Substitutions in a 67-residue minibinder against RsmD

The target is the bacterial 16S rRNA (guanine(966)-N(2))-methyltransferase RsmD.

Target sequence: MRIIGGRAGGRRLAAPPGRGTRPTQERVREALFNILAPRLPGARVADLYAGTGALGLEAWSRGAASVWLVEPDRRARQVLRRNLAALGPDQPPATVWEGTAESALRRWLAAGERFDLVLADPPWQLGLSAAVRGELHRVLAPGGLVVLERPAGGDFGQLAGLELERVRRYGGTELVFYVPARGERGQEG

Starting binder sequence: SERDREEFNREFERAARALLRDFMRRKGLKNPGEATLAQHAEFVREYYGMKRRMYDEFEERQRRKRQ

In silico complex, binder last:
Amino acid sequence: MRIIGGRAGGRRLAAPPGRGTRPTQERVREALFNILAPRLPGARVADLYAGTGALGLEAWSRGAASVWLVEPDRRARQVLRRNLAALGPDQPPATVWEGTAESALRRWLAAGERFDLVLADPPWQLGLSAAVRGELHRVLAPGGLVVLERPAGGDFGQLAGLELERVRRYGGTELVFYVPARGERGQEG
Amino acid sequence: SERDREEFNREFERAARALLRDFMRRKGLKNPGEATLAQHAEFVREYYGMKRRMYDEFEERQRRKRQ
């Protein structure tokens, strides 16, 4: 797979085995980042189920100021760090978090960290834990966005404090967009 | 090889779906959203255990092909 656009467009990313062979995944990433384009310049981004870094590194390539890359699996993290190193001196200001999404949330809540964009592409059999569903809204900046990738027709449960903004379907994949619930959204110009 | 990686990915996806079905049957769950936090954590451990075993087997097969 590869970074599609932005400053590192065309760069190849190593991929470990796993997560299935979905030939349209590059097409889905391209569609996603076309939608995200206005939000990316200067954004603080969290890639909550980073894997090889495909989503988080694409966000950075397209203008995000920083990325957190959460990946608890040692083998996947080794590939992720290799992908970061391959970007050379232009690698993003990135933090690789070796713990789970739940532990990253605890870390961010304690630090008062807020994100403009949270990307969540969990292994589909794992989905989202109750802890992630309950706490994710608390690390979202005013005007922030959560994007969840799930199987079409799937349901990973309700996200506390967030409202469904839209759903986009690409074959067997859905991209689900959440914004802070009305009482939690900031005013945007 | 690329063909070997693609074949492994199909095997892994099949195994992961079977593991989830078996887990739900063992816990009496009708869907994954019904899992308690403790049950979800247990499945996470099983999932990554399976992933590790399958990757180790894949790498061993690749080593044998190179010999």

All structures and binding outcomes described here are computed, not measured.

Trial 1 changes Phe12 to Met in the binder's first helix. The predicted change in binding is a decrease. Phe12 only grazes target Gly18 and Arg19, yet with Met the binder cannot be placed reliably. Such light contacts do not explain the loss, although the ring may help support the binder's fold. The starting design remains the incumbent, the best design so far.

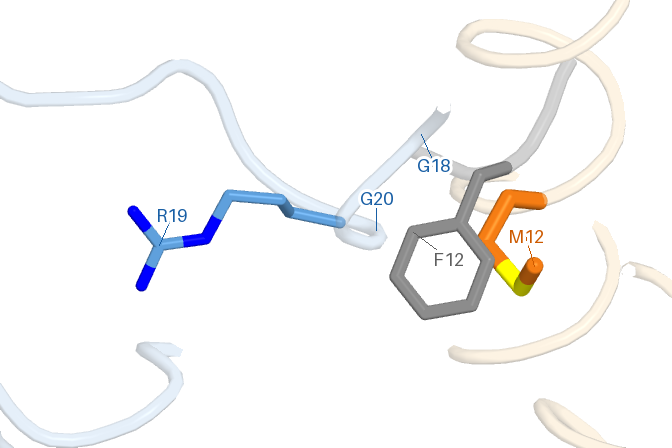
Binder Phe12 to Met, with the old side chain in gray, the new one in orange and target Gly18, Arg19 and Gly20 in blue. In every panel, a dashed line is a polar contact in that particular model; the text counts only contacts that most of the models share.

Trial 2 combines Phe8 to Met, Phe12 to Tyr and Leu20 to Val in the first helix with Glu59 to Gln in the second. The prediction is worse binding. In the incumbent, binder Phe8 rests on target Pro17, binder Leu20 lies against target Gln125, and binder Glu59 forms a salt bridge with target Arg75. The variant has no dependable bound model and is dropped. Losing a ring, a charge or some reach could each matter, as could the change at position 12.

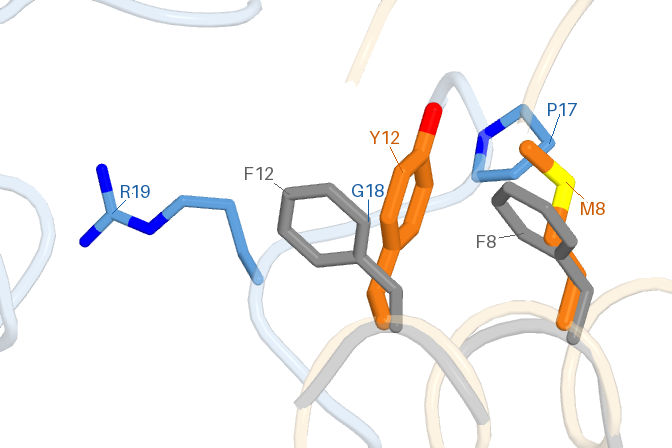
Binder Phe8 to Met and Phe12 to Tyr, overlaid on the earlier design's pose, with target Pro17, Gly18 and Arg19.

In trial 3, the computed outcome of Glu13 to Arg, in the first helix, is no real change in binding. Glu13 hydrogen bonds to target Gln125, whereas Arg lies against target Arg22. One contact may compensate for the other, despite the reversed charge. Glu13 is retained.

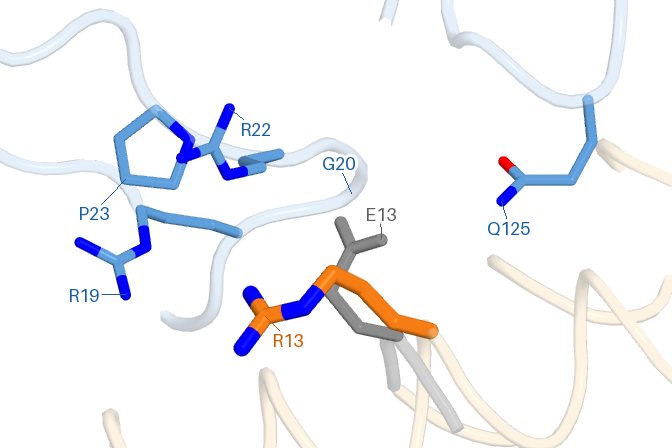
Binder Glu13 to Arg, with target Arg19, Arg22 and Gln125.

Trial 4 sets Tyr55 to Leu, in the second helix, against the incumbent, and its predicted binding is superior. Tyr55 hydrogen bonds to the backbone of target Pro17 and contacts target Pro17, Gly18 and Arg75. Leu gives up the hydrogen bond and the Gly18 contact but still meets Pro17 and Arg75. A smaller nonpolar side chain may fit more comfortably between the proline ring and the arginine, enough to outweigh a hydrogen bond. Leu55 is carried forward.

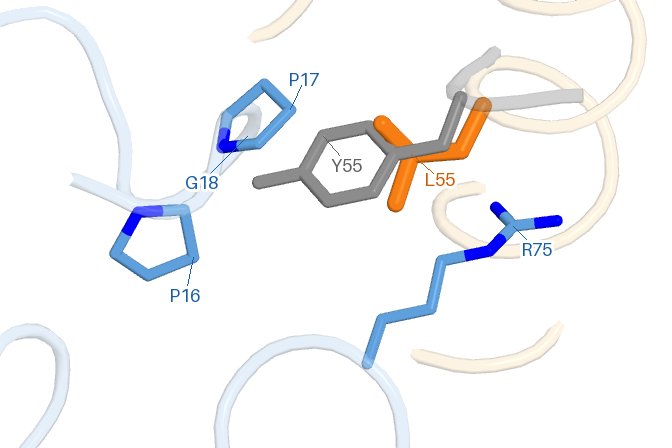
Binder Tyr55 to Leu, with target Pro16, Pro17, Gly18 and Arg75.

Trial 5 builds Tyr48 to Phe into the incumbent's second helix, and the variant is predicted to be much the weaker binder. Tyr48 sits against target Asp73 and Leu126, while Phe yields no reliable placement. Only the hydroxyl is removed, which suggests that a polar tip matters beside the acidic Asp73, although no hydrogen bond between them is identified. Tyr48 stays.

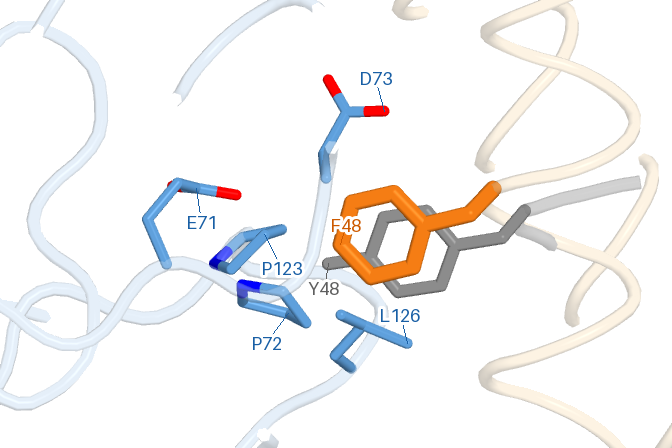
Binder Tyr48 to Phe, with target Asp73, Pro123 and Leu126.

Trial 6 changes Arg17 to Asn in the binder's first helix. The predicted change in binding is an increase. Arg only brushes target Gln125, whereas Asn hydrogen bonds to it. A short amide can both donate and accept hydrogen bonds, and it probably costs less to hold in place than a long, flexible arginine. Asn17 joins Leu55 in the incumbent.

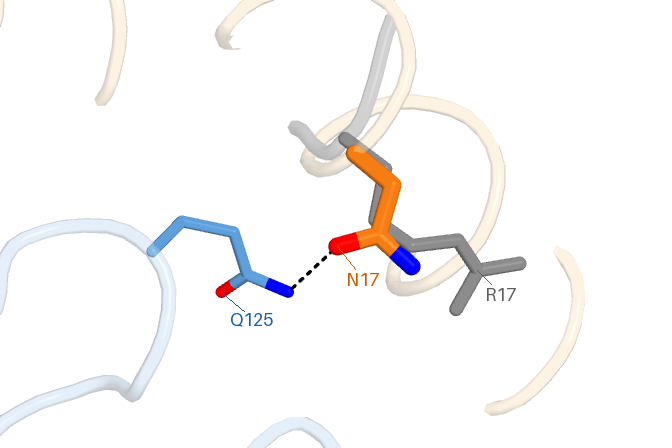
Binder Arg17 to Asn, with target Gln125.

For trial 7, Glu13 to Leu, the prediction is far worse binding. In the current incumbent, Glu13 lies against target Thr21, and with Leu no bound arrangement can be assigned with confidence. Since Arg is tolerated in the earlier background, the difficulty may be a loss of polarity more than a loss of negative charge. The substitution is discarded.

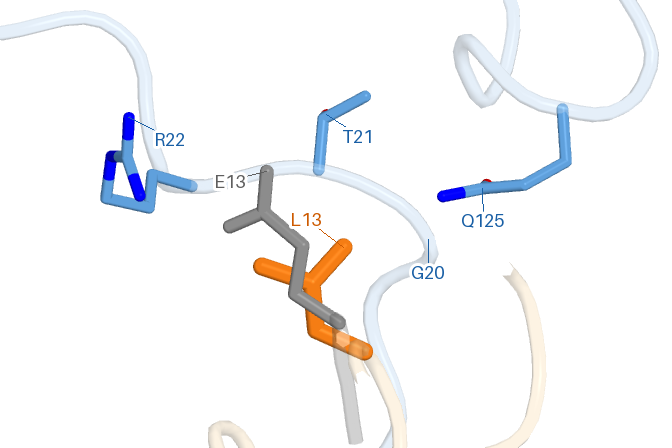
Binder Glu13 to Leu, with target Gly20, Thr21, Arg22 and Gln125.

In trial 8, the modelled outcome of Asn17 to Thr is essentially unchanged binding. Thr preserves the hydrogen bond to target Gln125, consistent with this position suiting a small polar side chain. Elsewhere, binder Glu13 gains a hydrogen bond to the same glutamine, and binder Arg5 loses one to the backbone of target Ala15. The incumbent keeps Asn17.

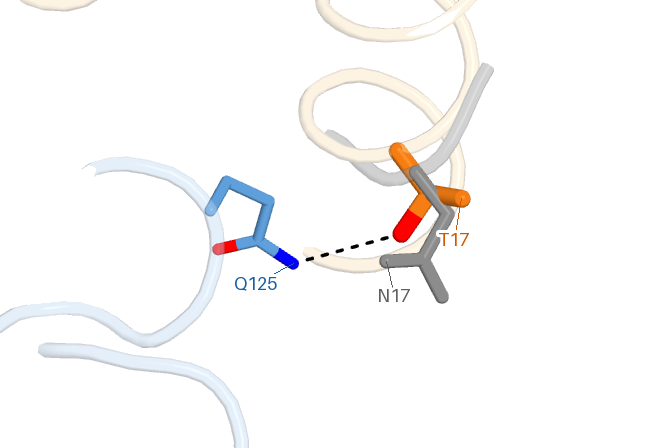
Binder Asn17 to Thr, with target Gln125.

Trial 9 compares Phe58 to Val, in the second helix, with the incumbent, and their predicted binding is indistinguishable. Phe58 rests on target Pro17, but the shorter Val makes no lasting target contact. Binder Phe8 also leaves Pro17, and binder Arg5 loses its bond to the backbone of target Ala15. New hydrogen bonds, from binder Glu13 to target Gln125 and from binder Lys51 to the backbone of target Arg19, may offset these losses. Phe58 is retained.

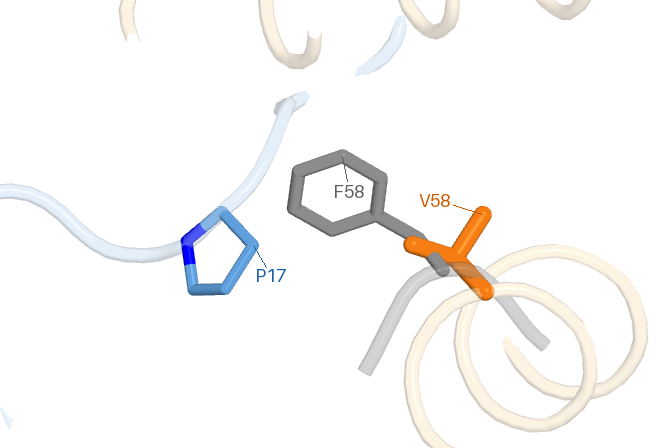
Binder Phe58 to Val, with target Pro17.

Trial 10 introduces Glu13 to Tyr, and the variant is expected to bind more weakly than the incumbent. Tyr keeps the contact with target Thr21 and adds target Gly20, but binder Leu37 loses touch with target Ala131. The bulky ring may shift the binder, so that a local gain costs packing elsewhere. Glu13 again stays.

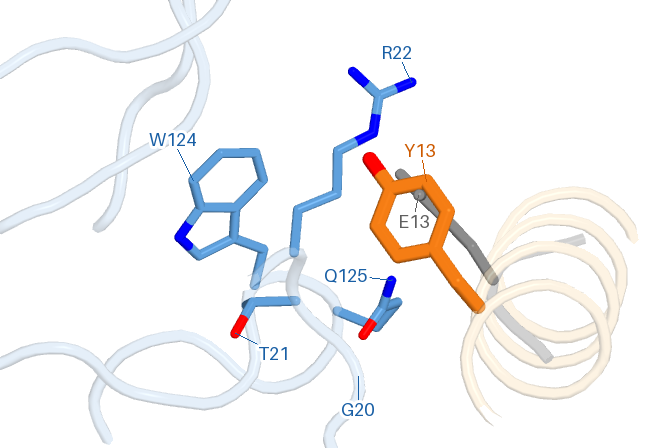
Binder Glu13 to Tyr, with target Gly20, Thr21 and Gln125.

Trial 11 combines Glu13 to Thr and Leu20 to His in the first helix with His40 to Asn and Tyr48 to Asn in the second. The predicted change in binding is a large decrease. In the incumbent, binder His40 hydrogen bonds to the backbone of target Leu126 and touches target Ser129. The other replaced residues meet target Thr21, Gln125, Asp73 and Leu126. The variant cannot be positioned reliably and is dropped. Trial 5 makes the loss of Tyr48 a plausible contributor, but the individual effects are unresolved.

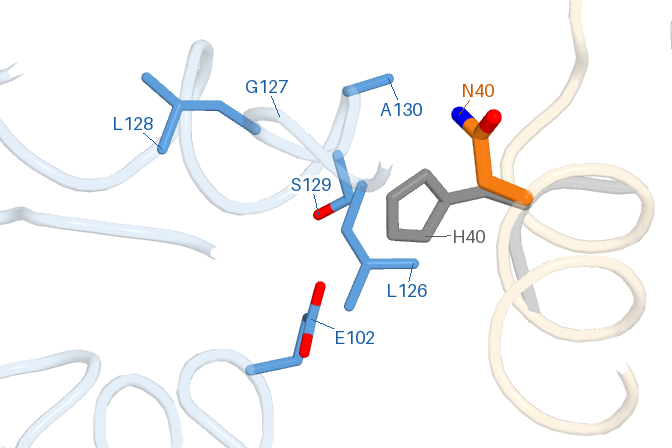
Binder His40 to Asn, overlaid on the earlier design's pose, with target Leu126, Gly127, Leu128 and Ser129.

For trial 12, Leu20 to Phe in the first helix, the computed verdict is far worse binding. Leu20 lies against target Gln125, and Phe leaves the bound arrangement uncertain. Both side chains are hydrophobic, so size or shape is the likelier problem: a rigid ring may not fit where leucine does. Leu20 is kept.

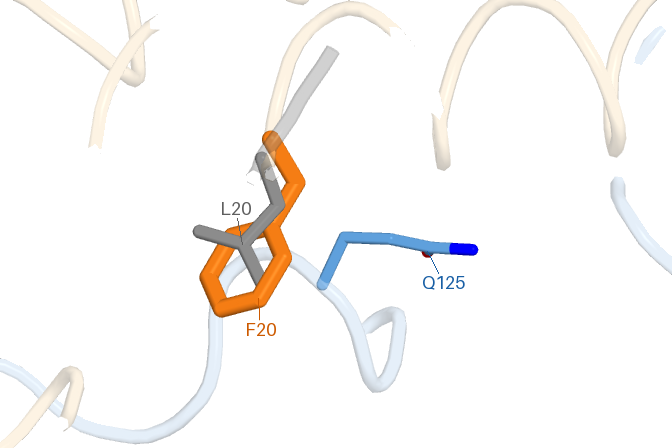
Binder Leu20 to Phe, with target Gln125.

In trial 13, the predicted outcome of Gly33 to Pro, in the loop between the binder's helices, is a large gain in binding. Gly33 scarcely reaches target Arg133. Pro makes a hydrogen bond to that arginine through its own backbone and settles against the target loop of Asp155, Phe156 and Gly157. Target Gln125 also gains a hydrogen bond from binder Glu13 and a contact with binder Tyr47. Proline supplies a nonpolar ring and restricts backbone motion, so it may both extend the interface and steady the binder's loop. Pro33 is carried forward.

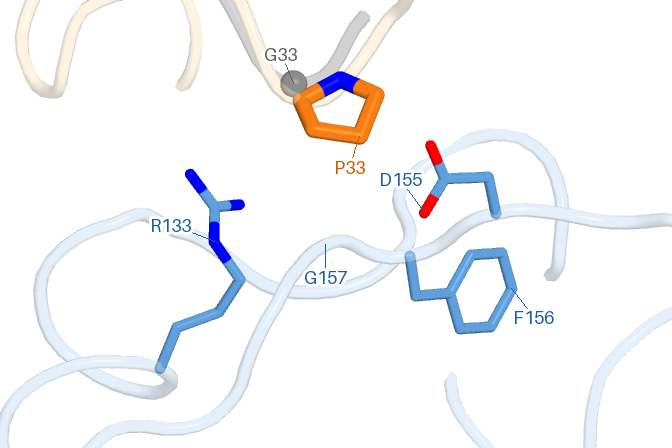
Binder Gly33 to Pro, with target Arg133, Asp155, Phe156 and Gly157.

Trial 14 combines Arg5 to Ala and Asn9 to Ser in the first helix, Asn31 to Arg in the loop and Arg52 to His in the second helix. Set against the incumbent, its modelled binding is superior. Binder Asn31 has no stable target contact, whereas Arg forms a salt bridge with target Asp155. Binder Arg52 only skims target Arg75, whereas His hydrogen bonds to target Asp73 and, through its own backbone, to Arg75. This exchange may also relieve repulsion between the arginines.

Binder Ser9 preserves the hydrogen bond to the backbone of target Gly18 and also packs against that residue. Binder Ala5 forfeits the bond to target Ala15 and most of the contact with target Pro17, while binder Phe12 stops packing against Gly18. The new polar contacts plausibly outweigh these losses, but no single substitution can be credited. All four are kept.

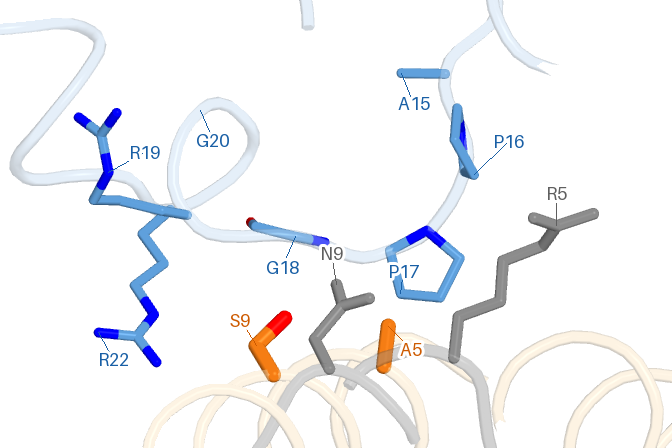
Binder Asn9 to Ser and Arg5 to Ala, with target Ala15, Pro17 and Gly18.

Trial 15 builds Ala16 to Asp and Asn17 to Lys into the incumbent's first helix, and Phe43 to Tyr and Val44 to Pro into its second. The variant is predicted to be by far the weaker binder. In the incumbent, binder Ala16, Asn17 and Phe43 meet target Gln125, while binder Phe43 and Val44 meet target Leu126. The variant gives no trustworthy bound model and is discarded. Proline may disrupt the helix, and the larger, more polar side chains may crowd Gln125, but these effects cannot be separated.

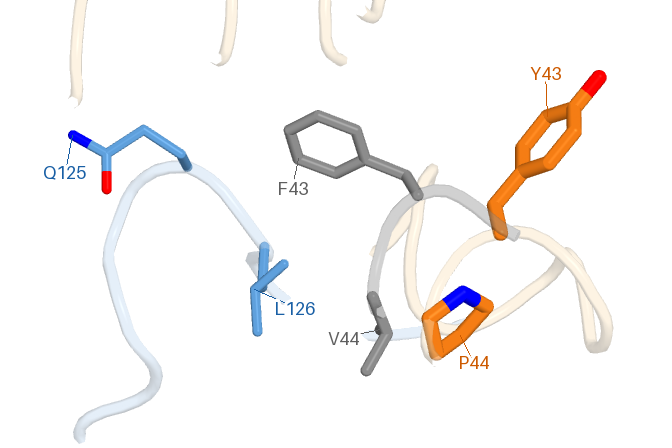
Binder Phe43 to Tyr and Val44 to Pro, overlaid on the earlier design's pose, with target Gln125 and Leu126.

The best design overall is the trial 14 variant, which carries Arg5 to Ala, Asn9 to Ser, Arg17 to Asn, Asn31 to Arg, Gly33 to Pro, Arg52 to His and Tyr55 to Leu. Its predicted binding is far better than that of the starting design, and its interface is modelled with confidence.

Final binder sequence: SERDAEEFSREFERAANALLRDFMRRKGLKRPPEATLAQHAEFVREYYGMKHRMLDEFEERQRRKRQ

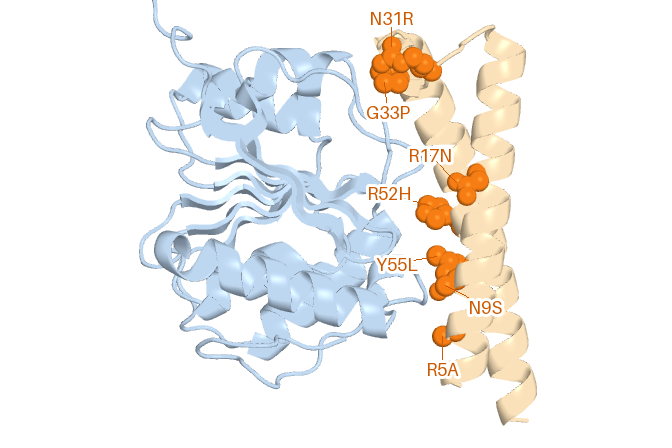
The whole final complex, with the target in pale blue, the binder in pale orange and the side chains that differ from the start as orange spheres.

The predictions favor a binder that fits closely around the target loop bearing Gln125 and Leu126. On the binder, this means nonpolar packing from Ala16, Leu20, Phe43 and Val44, the ring of Tyr47, and a hydrogen bond from His40 to the target backbone. It also means a small polar residue such as Asn or Thr at position 17, a long charged one at 13, and Tyr with its hydroxyl at 48. In the binder's loop, Pro33 is strongly favored opposite target Arg133 and residues 155 to 157.

Around target Pro17, Asp73 and Arg75, the predictions prefer Leu to Tyr at binder position 55 and tolerate Val at 58, while binder Asp56 and Glu59 pair with Arg75. Binder Ser9, Arg31 and His52 offer complementary polar contacts, though they are supported only as a group with Ala5. The predictions argue against Met at binder position 12, Leu or Tyr at 13, and Phe at 20 or 48. Proline within the second helix and added charges at positions 16 and 17 also appear best avoided, although that evidence comes from a combined variant.